# Side-chain choices for a minibinder against VapC

The target is the ribonuclease VapC from Archaeoglobi, possibly a single domain of it. The site is mostly helices and their connecting loops, with hydrophobic side chains lying among acidic and basic ones.

Target sequence: MKVFFDTNFLVSLIVETEFSERARKVLESYIDSDFITSINVLEEVSFILRKLMKMRNEDMVEKLRKLLEGLEIEVIEHLPLEEFFEVLREYPLLPNDALIAATCRYYGIRRIATFDEDFKRVDFLEIITEGF

The starting binder has 70 residues and four helices: SAKRALLPGLRAYLASLRNVPYDPSLDDDPDDAPIRPLLRVKPGGDPDDPAGRVITEDALEYAKRLRYRR

Predicted starting complex, target first:
């Protein structure tokens, strides 16, 4: 079983947010799943670490590497252009969310860990963080 | 999976990720001024100490949208 980790879920694991206890419980419940994210999500997480936590780049690398290795998170680095364009056309999502949704669809990932309500618009994804 | 070994100490593992130096000299970006009201200070917490703060949903939403302003 595959689970995609979006930006605000990952941030809530590595800094304290209003969602951090829920994120921990989700990790516990889905620990045997294949954890997946994408390079664009890591870019967004890095931006947030800079803006909200004033973190230096070398500290970002250390933190992100520890997270990815410790939780065995696979990082997707490729998405065909037409898959991204199709989702942008079909769903009312900001481009970063459309890229995430397209990545999930292309790689057959049906479950997403997110606290972003906008993913409720995506009918091929189950938001596993609801109910925690 | 090998990550199941983290379950007994998951809270400690996550805490170890959060224990990273905070560089206050990076606070001088004027575009970040709207962030301060969006950070929640814990009861008795020091607003200048990361351990005394919780990132709100509004702060996360602001950061997401800030990328589109540049």
């Amino acid at each position: 079983m595959k689970v995609f980790f979006d930006t605000n879920f990952l941030v809530s694991l590595i800094v304290e947010t209003e969602f951090s206890e829920r994120a921990r419980k989700v990790l516990e419940s889905y620990i045997d799943s294949d954890f997946i994210t994408s390079i664009n999500v890591l870019e967004e997480v890095s931006f947030i670490l800079r803006k909200l936590m004033k973190m230096r780049n070398e500290d970002m690398v250390e933190k992100l590497r520890k997270l990815l290795e410790g939780l065995e998170i696979e990082v997707i680095e490729h998405l065909p252009l037409e898959e991204f364009f199709e989702v942008l056309r079909e769903y009312p999502l900001l481009p970063n969310d459309a890229l995430i949704a397209a990545t999930c669809r292309y790689y057959g990932i049906r479950r997403i860990a997110t606290f972003d309500e906008d993913f409720k618009r995506v009918d091929f994804l189950e938001i596993i963080t609801e109910g925690f | 999976s090998a990550k199941r070994a983290l379950l007994p100490g998951l809270r400690a593992y996550l805490a170890s990720l959060r224990n990273v130096p905070y560089d206050p000299s990076l606070d001088d970006d004027p575009d970040d001024a709207p962030i301060r009201p969006l950070l929640r200070v814990k009861p008795g917490g020091d607003p200048d100490d990361p351990a005394g703060r919780v990132i709100t949903e509004d702060a996360l939403e602001y950061a997401k949208r800030l990328r589109y302003r540049r």

All structures and outcomes here are model predictions, and none has been checked by experiment. Each mutant is made from, and compared with, the best design so far, which I call the incumbent. Target residues are labelled as such; the rest belong to the binder.

## Helix 4 and the loop leading into it

For Asp32→Gln + Ile55→Lys + Lys64→Arg, predicted affinity falls sharply relative to the starting design. Originally, Asp32 forms salt bridges with target Lys51 and Lys54, and Lys64 with target Asp97 and Asp116. Loop residue Ile55 nestles against target Val15, Thr17, Leu52 and Met53. The mutant cannot be placed reliably. A charge in that largely hydrophobic patch is a plausible cause, but the mutations are not separated.

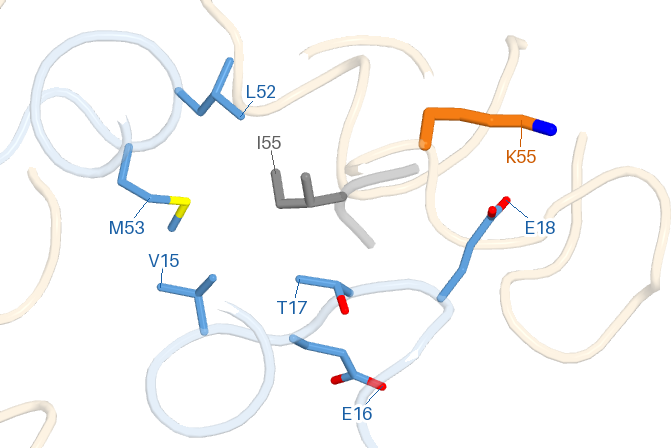
Ile55→Lys overlaid on the earlier pose, with the old side chain gray, the new one orange and target residues, including Val15, Thr17, Leu52 and Met53, blue. The close-ups each come from a single predicted structure, whose polar contacts are dashed; the text goes by what most predictions agree on, which may be fewer bonds.

When Arg67→Tyr is introduced, predicted binding improves, and this mutant becomes the incumbent. The helix 4 arginine pairs with target Glu43 and leans on target Phe47. Tyrosine hydrogen-bonds to the same glutamate and packs against target Glu43, Glu44 and Phe47. A ring with a polar tip seems to suit this mixed aromatic and acidic surface.

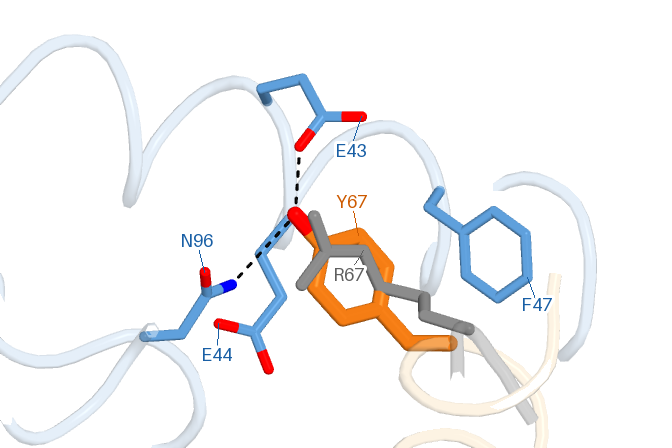
Arg67→Tyr with target Glu43, Glu44, Phe47 and Asn96.

Leu7→Val + Ile55→Val + Lys64→Met is predicted to be a better binder and is carried forward. In helix 1, Val7 keeps target Ile31 but lets go of target Glu28. Val55 loses target Met53 while retaining backbone hydrogen bonds to target Glu16 and Glu18. Met64 trades the lysine's salt bridges for contact with target Ile48. That hydrophobic contact may help, though the credit belongs to the set.

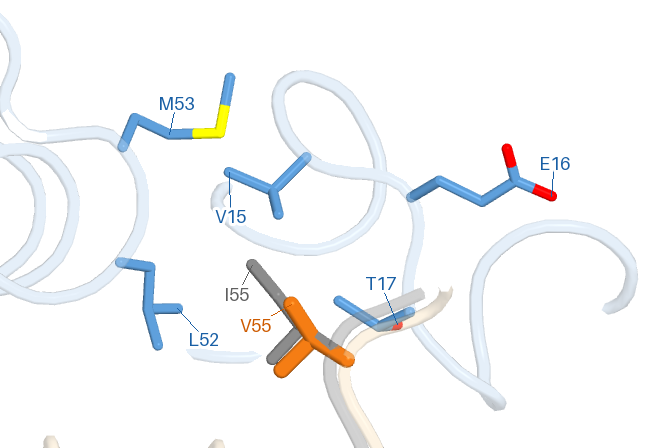
Ile55→Val with target Val15, Thr17, Leu52 and Met53.

## Helix 1 and the hydrophobic face of helix 4

Once Lys3→Trp + Asn19→Gln + Thr56→Lys is made, the modelled interaction is badly undermined. In the incumbent, Lys3 of helix 1 lies along target Ile31, Phe35 and Leu71 and pairs with target Glu72. In the loops, the Asn19 backbone bonds to target Lys63, and Thr56 touches target Glu18. No trustworthy pose emerges, so the loss of lysine's charge and slender shape at position 3 is only a suspect.

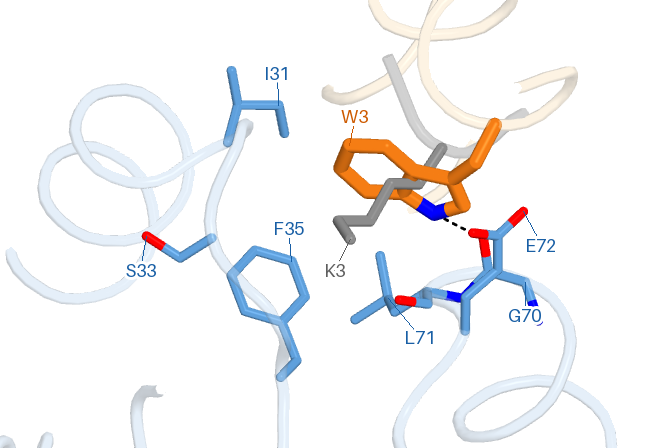
Lys3→Trp with target Ile31, Phe35, Leu71 and Glu72.

With Leu60→His included, the binder is expected to fall far short of the incumbent. Leu60 sits on helix 4 against target Val11 and Phe19, and replacing it alone leaves no dependable binding mode. Presumably this nonpolar spot accommodates a flat, polar ring poorly.

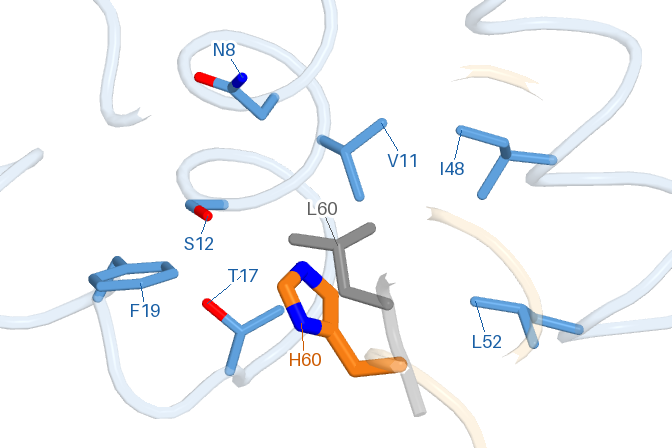
Leu60→His with target Val11, Phe19, Ile48 and Leu52.

For Tyr22→Arg + Leu60→His + Leu66→Tyr, computed affinity drops steeply. Loop residue Tyr22 normally rests on target Lys54, and Leu66 of helix 4 on target Phe47 and Lys51; the mutant's contacts are too uncertain to read. His60 is damaging enough alone that this says little about its companions.

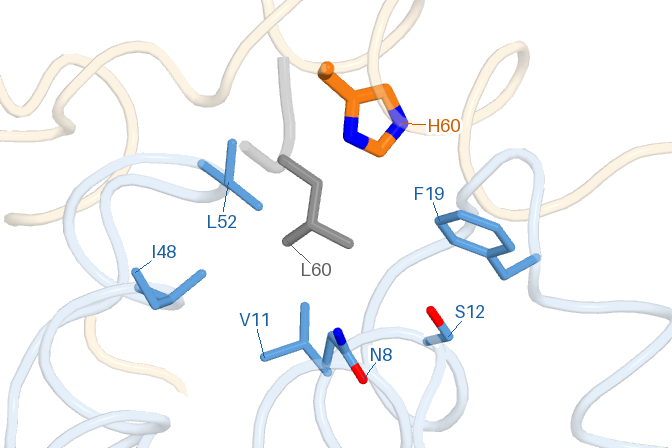
Leu60→His overlaid on the earlier pose, with target Val11, Phe19, Ile48 and Leu52.

When Arg40→Val + Ala59→Ser + Leu66→Phe goes into the incumbent, predicted binding declines severely. Valine cannot reproduce the salt bridge from loop residue Arg40 to target Glu18, and phenylalanine may be too bulky beside target Phe47 and Lys51. Ala59 only grazes target Leu52. Without a reliable pose, both explanations remain guesses.

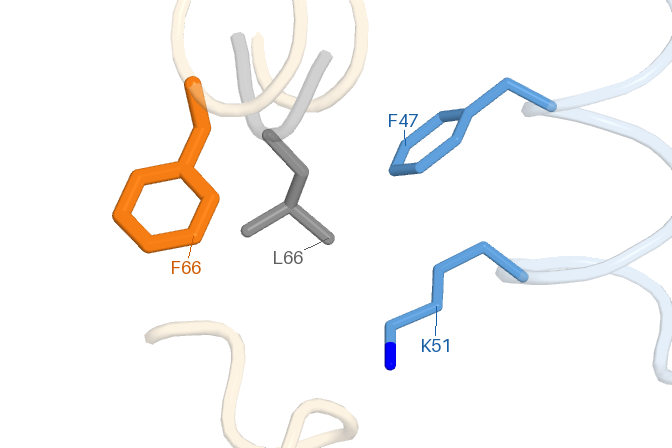
Leu66→Phe with target Phe47 and Lys51.

## Helix 3 and the flanks of the site

Ile35→Asp is predicted to be a far worse binder. Ile35, in helix 3, lies against target Lys51, whereas aspartate finds no lasting partner, and Pro50 also loses target Met53. An acid near lysine sounds attractive, but lysine has a long hydrocarbon stem, and that is probably what this position uses.

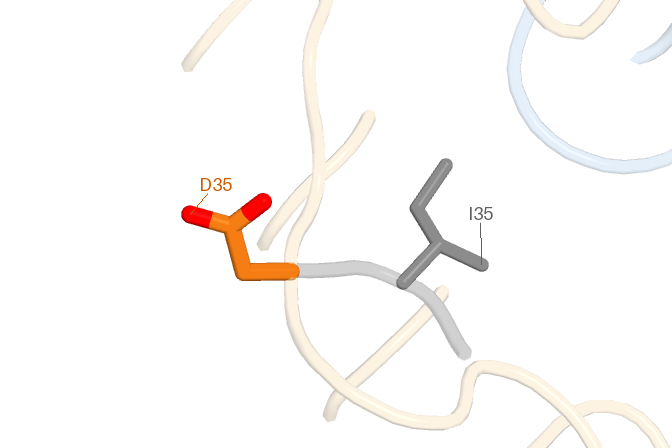
Ile35→Asp with the old binder overlaid on the new pose and no target residue near enough to draw.

Once Ala2→Glu + Asp23→Gly + Met64→Ile is made, the computed interaction weakens. Glu2 keeps a backbone hydrogen bond to target Glu72 but brings a like charge close to it. Gly23 remains peripheral, nearby Leu26 loses target Lys54 and Arg56, and Ile64 still touches target Ile48. Repulsion and a looser loop could both contribute.

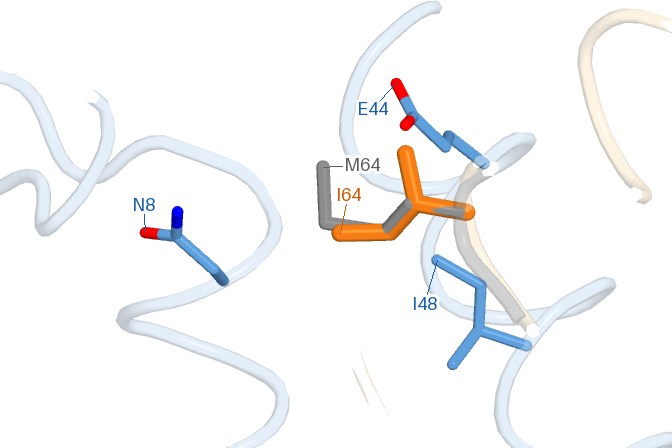
Met64→Ile with target Asn8, Glu44 and Ile48.

With Lys3→Glu + Tyr13→Lys + Arg70→Met, the binder is expected to trail the incumbent by a wide margin. Glu3 gives up the lysine's contacts and sits near the like-charged target Asp32, whose salt bridge with Arg4 disappears. In helix 2, position 13 shifts from target Lys66 and Leu71 to target Gly70, while Met70 keeps target Phe47. The charge reversal looks the likeliest culprit, though it is not isolated.

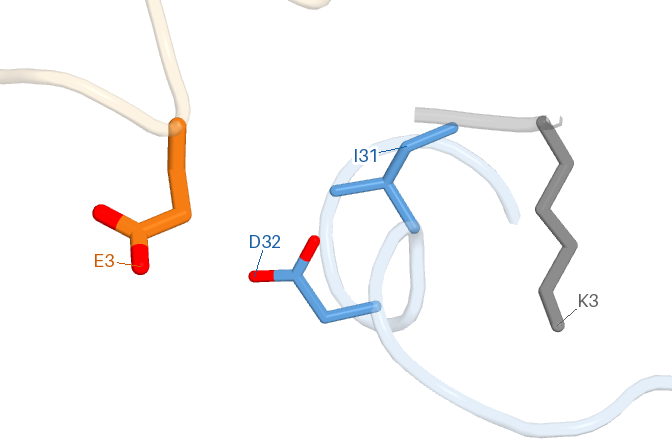
Lys3→Glu with the old binder overlaid on the new pose, beside target Ile31 and Asp32.

For Tyr22→Asn + Leu26→Tyr + Ala63→Gln, predicted affinity falls a long way. Asn22 only brushes target Lys54, although Tyr26 keeps the leucine's partners and adds a hydrogen bond to target Arg50. Gln63 touches target Lys51 as well as Leu52, while Ile35 loses target Lys51 and Leu60 loses target Val11. The larger residue at 63 may be displacing useful packing.

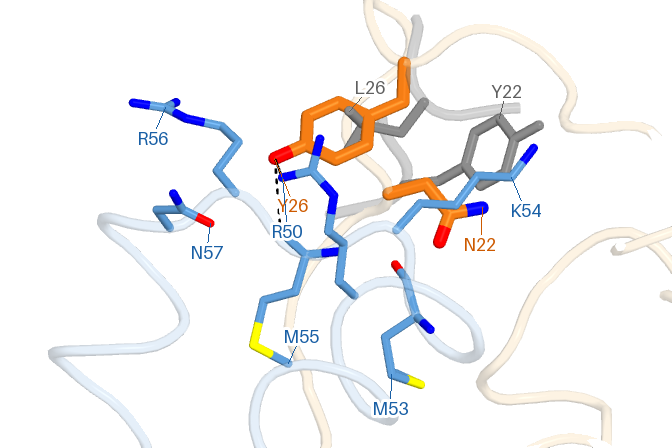
Leu26→Tyr and Tyr22→Asn with target Arg50, Met53, Lys54 and Arg56.

When Ala2→His + Thr56→Asn + Met64→Leu is introduced, modelled binding declines sharply. The new residues keep their respective partners, target Glu72, Glu18 and Ile48. Loop contacts shift elsewhere, with Arg18 replacing Lys42 in a salt bridge to target Glu16, but the contacts do not explain so large a loss.

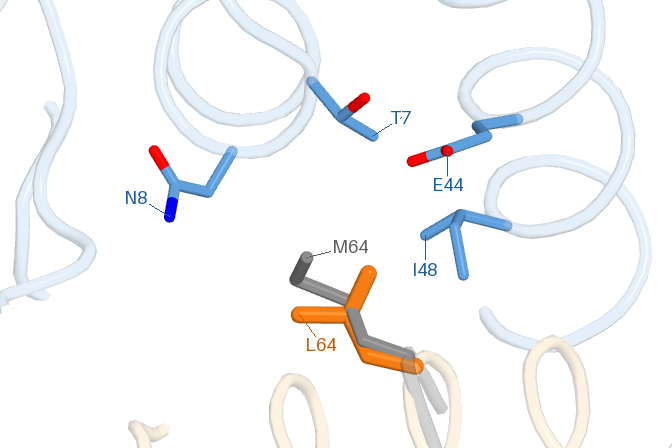
Met64→Leu with target Thr7, Asn8, Glu44 and Ile48.

## The loops and their neighbouring helices

Asp27→Gln is predicted to be a roughly neutral change, and the incumbent stays. The loop aspartate only skims target Lys54, and glutamine makes no persistent contact. In this background there seems to be little to lose.

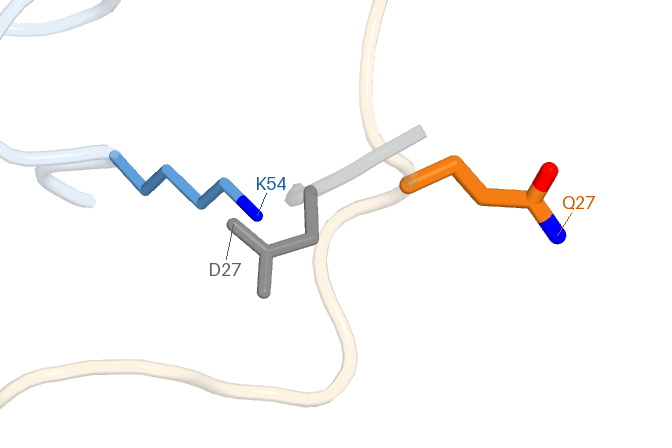
Asp27→Gln with target Lys54.

Once Val7→Tyr + Arg40→His + Glu57→Gln is made, the predicted interaction is greatly weakened. Tyr7 meets target Glu28 instead of Ile31, and Lys3 loses its salt bridge to target Glu72. His40 no longer pairs with target Glu18, while Gln57 keeps the glutamate's contacts. A disturbed helix 1 or the missing arginine could be responsible.

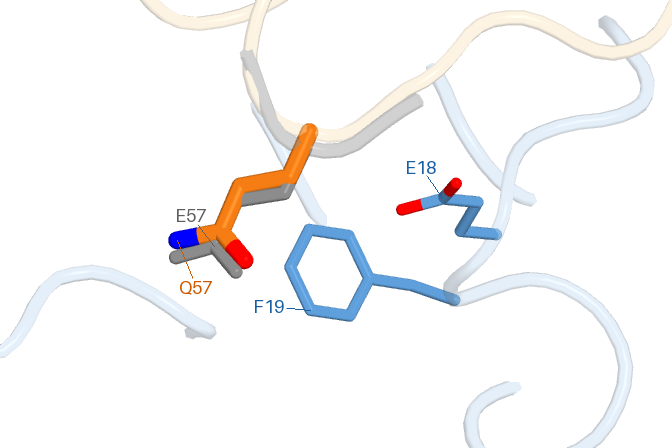
Glu57→Gln with target Glu18 and Phe19.

Carrying Leu10→Ala + Arg18→Asn + Arg53→Gln, the binder is expected to do far worse than the incumbent. On helix 2, Leu10 fits against target Arg24, Leu27 and Glu28, and Arg18 hydrogen-bonds to the backbone of target Ser12 and Leu13. Loop residue Arg53 does likewise at target Leu52. Shorter side chains probably cannot reach as far, but there is no credible pose to check.

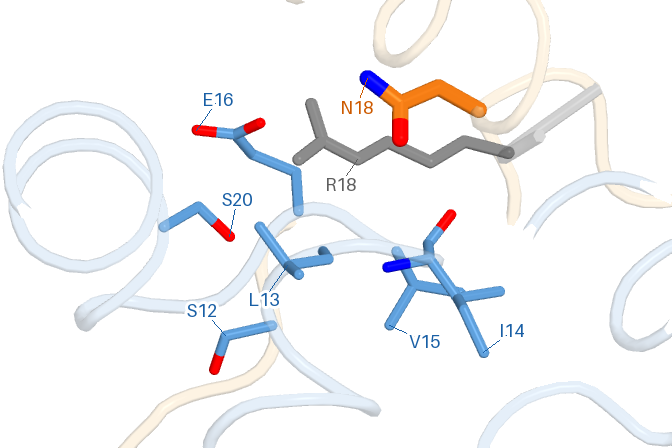
Arg18→Asn with target Ser12, Leu13, Ile14, Val15 and Glu16.

For Leu26→Phe + Asp32→Ile + Glu57→Ala, predicted affinity rises, making this the incumbent. Phe26 lies against target Arg50 and Lys54, giving up target Arg56. Ile32 loses the aspartate's salt bridges but packs against target Lys51 and Lys54, which pair with Asp31 and Asp27 respectively. Ala57 retains the backbone bond to target Glu18 and contact with target Phe19. Covering the basic side chains' stems while nearby acids meet their tips may explain the joint gain. Arg40 loses its salt bridge to target Glu18, so that pairing appears dispensable here.

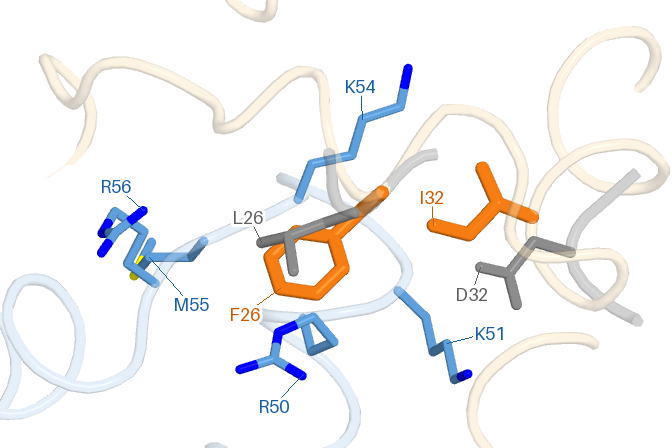
Leu26→Phe and Asp32→Ile with target Arg50, Lys51, Lys54 and Arg56.

When Lys3→Arg + Arg11→Asp + Pro50→Ala is introduced, computed binding declines. Arg3 preserves much of the lysine's packing and its pairing with target Glu72. Asp11 on helix 2 swaps a salt bridge with target Glu21 for one with target Arg24, and Ala50 still touches target Met53. Met64 loses target Asn8, but the contacts offer no clear explanation.

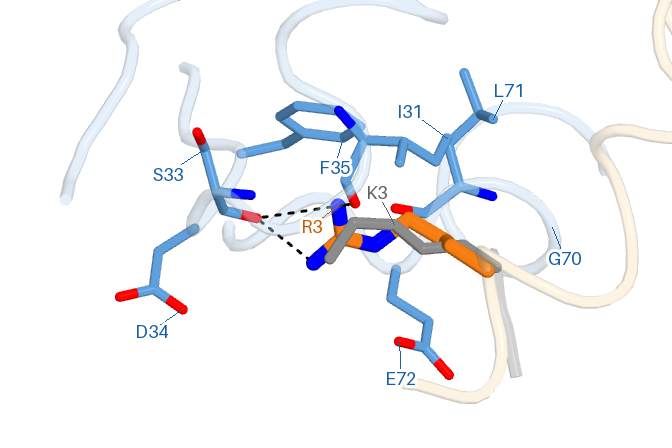
Lys3→Arg with target Ile31, Ser33, Phe35, Leu71 and Glu72.

Arg4→Ser + Asp27→Glu + Leu66→His is predicted to be a much poorer binder. Ser4 touches target Ile31 but forfeits the salt bridge to target Asp32. Glu27 fails to hold target Lys54, and His66 comes away from target Phe47 and Lys51. With losses in such separate regions, no one mutation can take the blame.

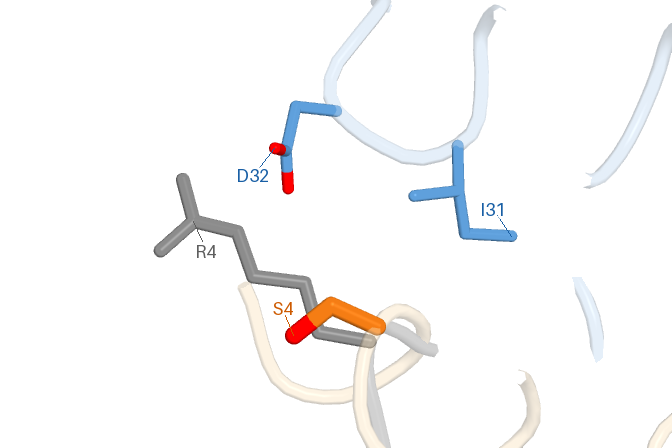
Arg4→Ser with target Ile31 and Asp32.

Once Ser16→His + Asp29→Val + Ala63→Leu is made, the modelled interaction is weaker. On helix 2, His16 loses the serine's hydrogen bonds to target Lys63 and Lys66. Val29 exchanges a salt bridge with target Lys51 for contact with target Lys54. Leu63 keeps target Ile48 and Leu52 and adds target Lys51. The extra packing apparently fails to offset the lost polar contacts.

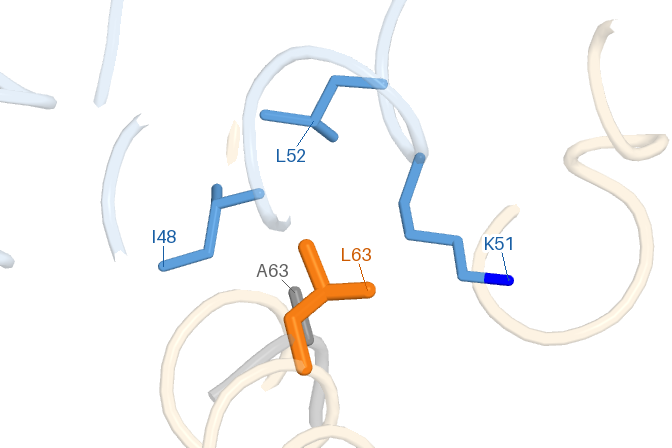
Ala63→Leu with target Ile48, Lys51 and Leu52.

## The interface as a whole

The best design carries Leu7→Val + Leu26→Phe + Asp32→Ile + Ile55→Val + Glu57→Ala + Lys64→Met + Arg67→Tyr. It is predicted to bind far better than the starting design, with a confidently modelled interface.

Its sequence: SAKRALVPGLRAYLASLRNVPYDPSFDDDPDIAPIRPLLRVKPGGDPDDPAGRVVTADALEYAMRLYYRR

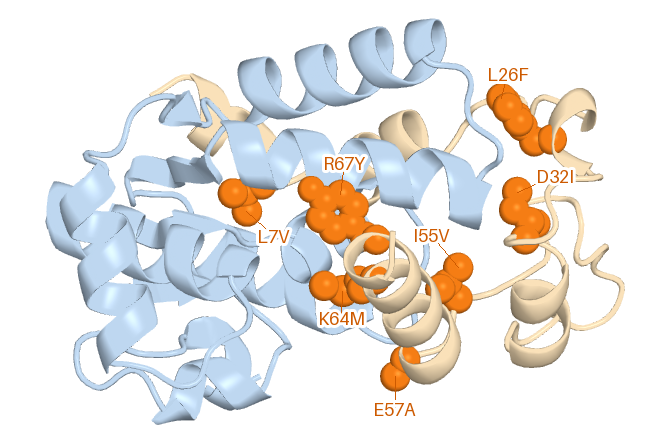
The whole final complex, with the target pale blue, the binder pale orange and side chains that differ from the start as orange spheres.

The predictions favor a hydrophobic face on helix 4, with Leu60, Ala63, Met64 and Leu66 covering target Val11, Phe19, Phe47, Ile48 and Leu52, and Tyr67 reaching target Glu43. The cleanest evidence comes from single mutations: tyrosine over arginine at 67, leucine over histidine at 60 and, in helix 3, isoleucine over aspartate at 35.

The other preferences rest on combined mutations and are less certain. Around target Arg50, Lys51 and Lys54, the models favor hydrophobic residues at 26 and 32 with aspartates nearby. Position 55 suits a branched, nonpolar residue whose backbone pairs with target Glu16 and Glu18. Helices 1 and 2 do best with Lys3 and Arg4 facing target acids, aliphatic residues at 7 and 10, and hydrogen bonds from Tyr13, Ser16 and Arg18.

The predictions argue against putting polar or charged groups in place of the nonpolar residues at 35, 55, 60 or 66, acids at 2 or 3, or extra bulk at 7 or 63.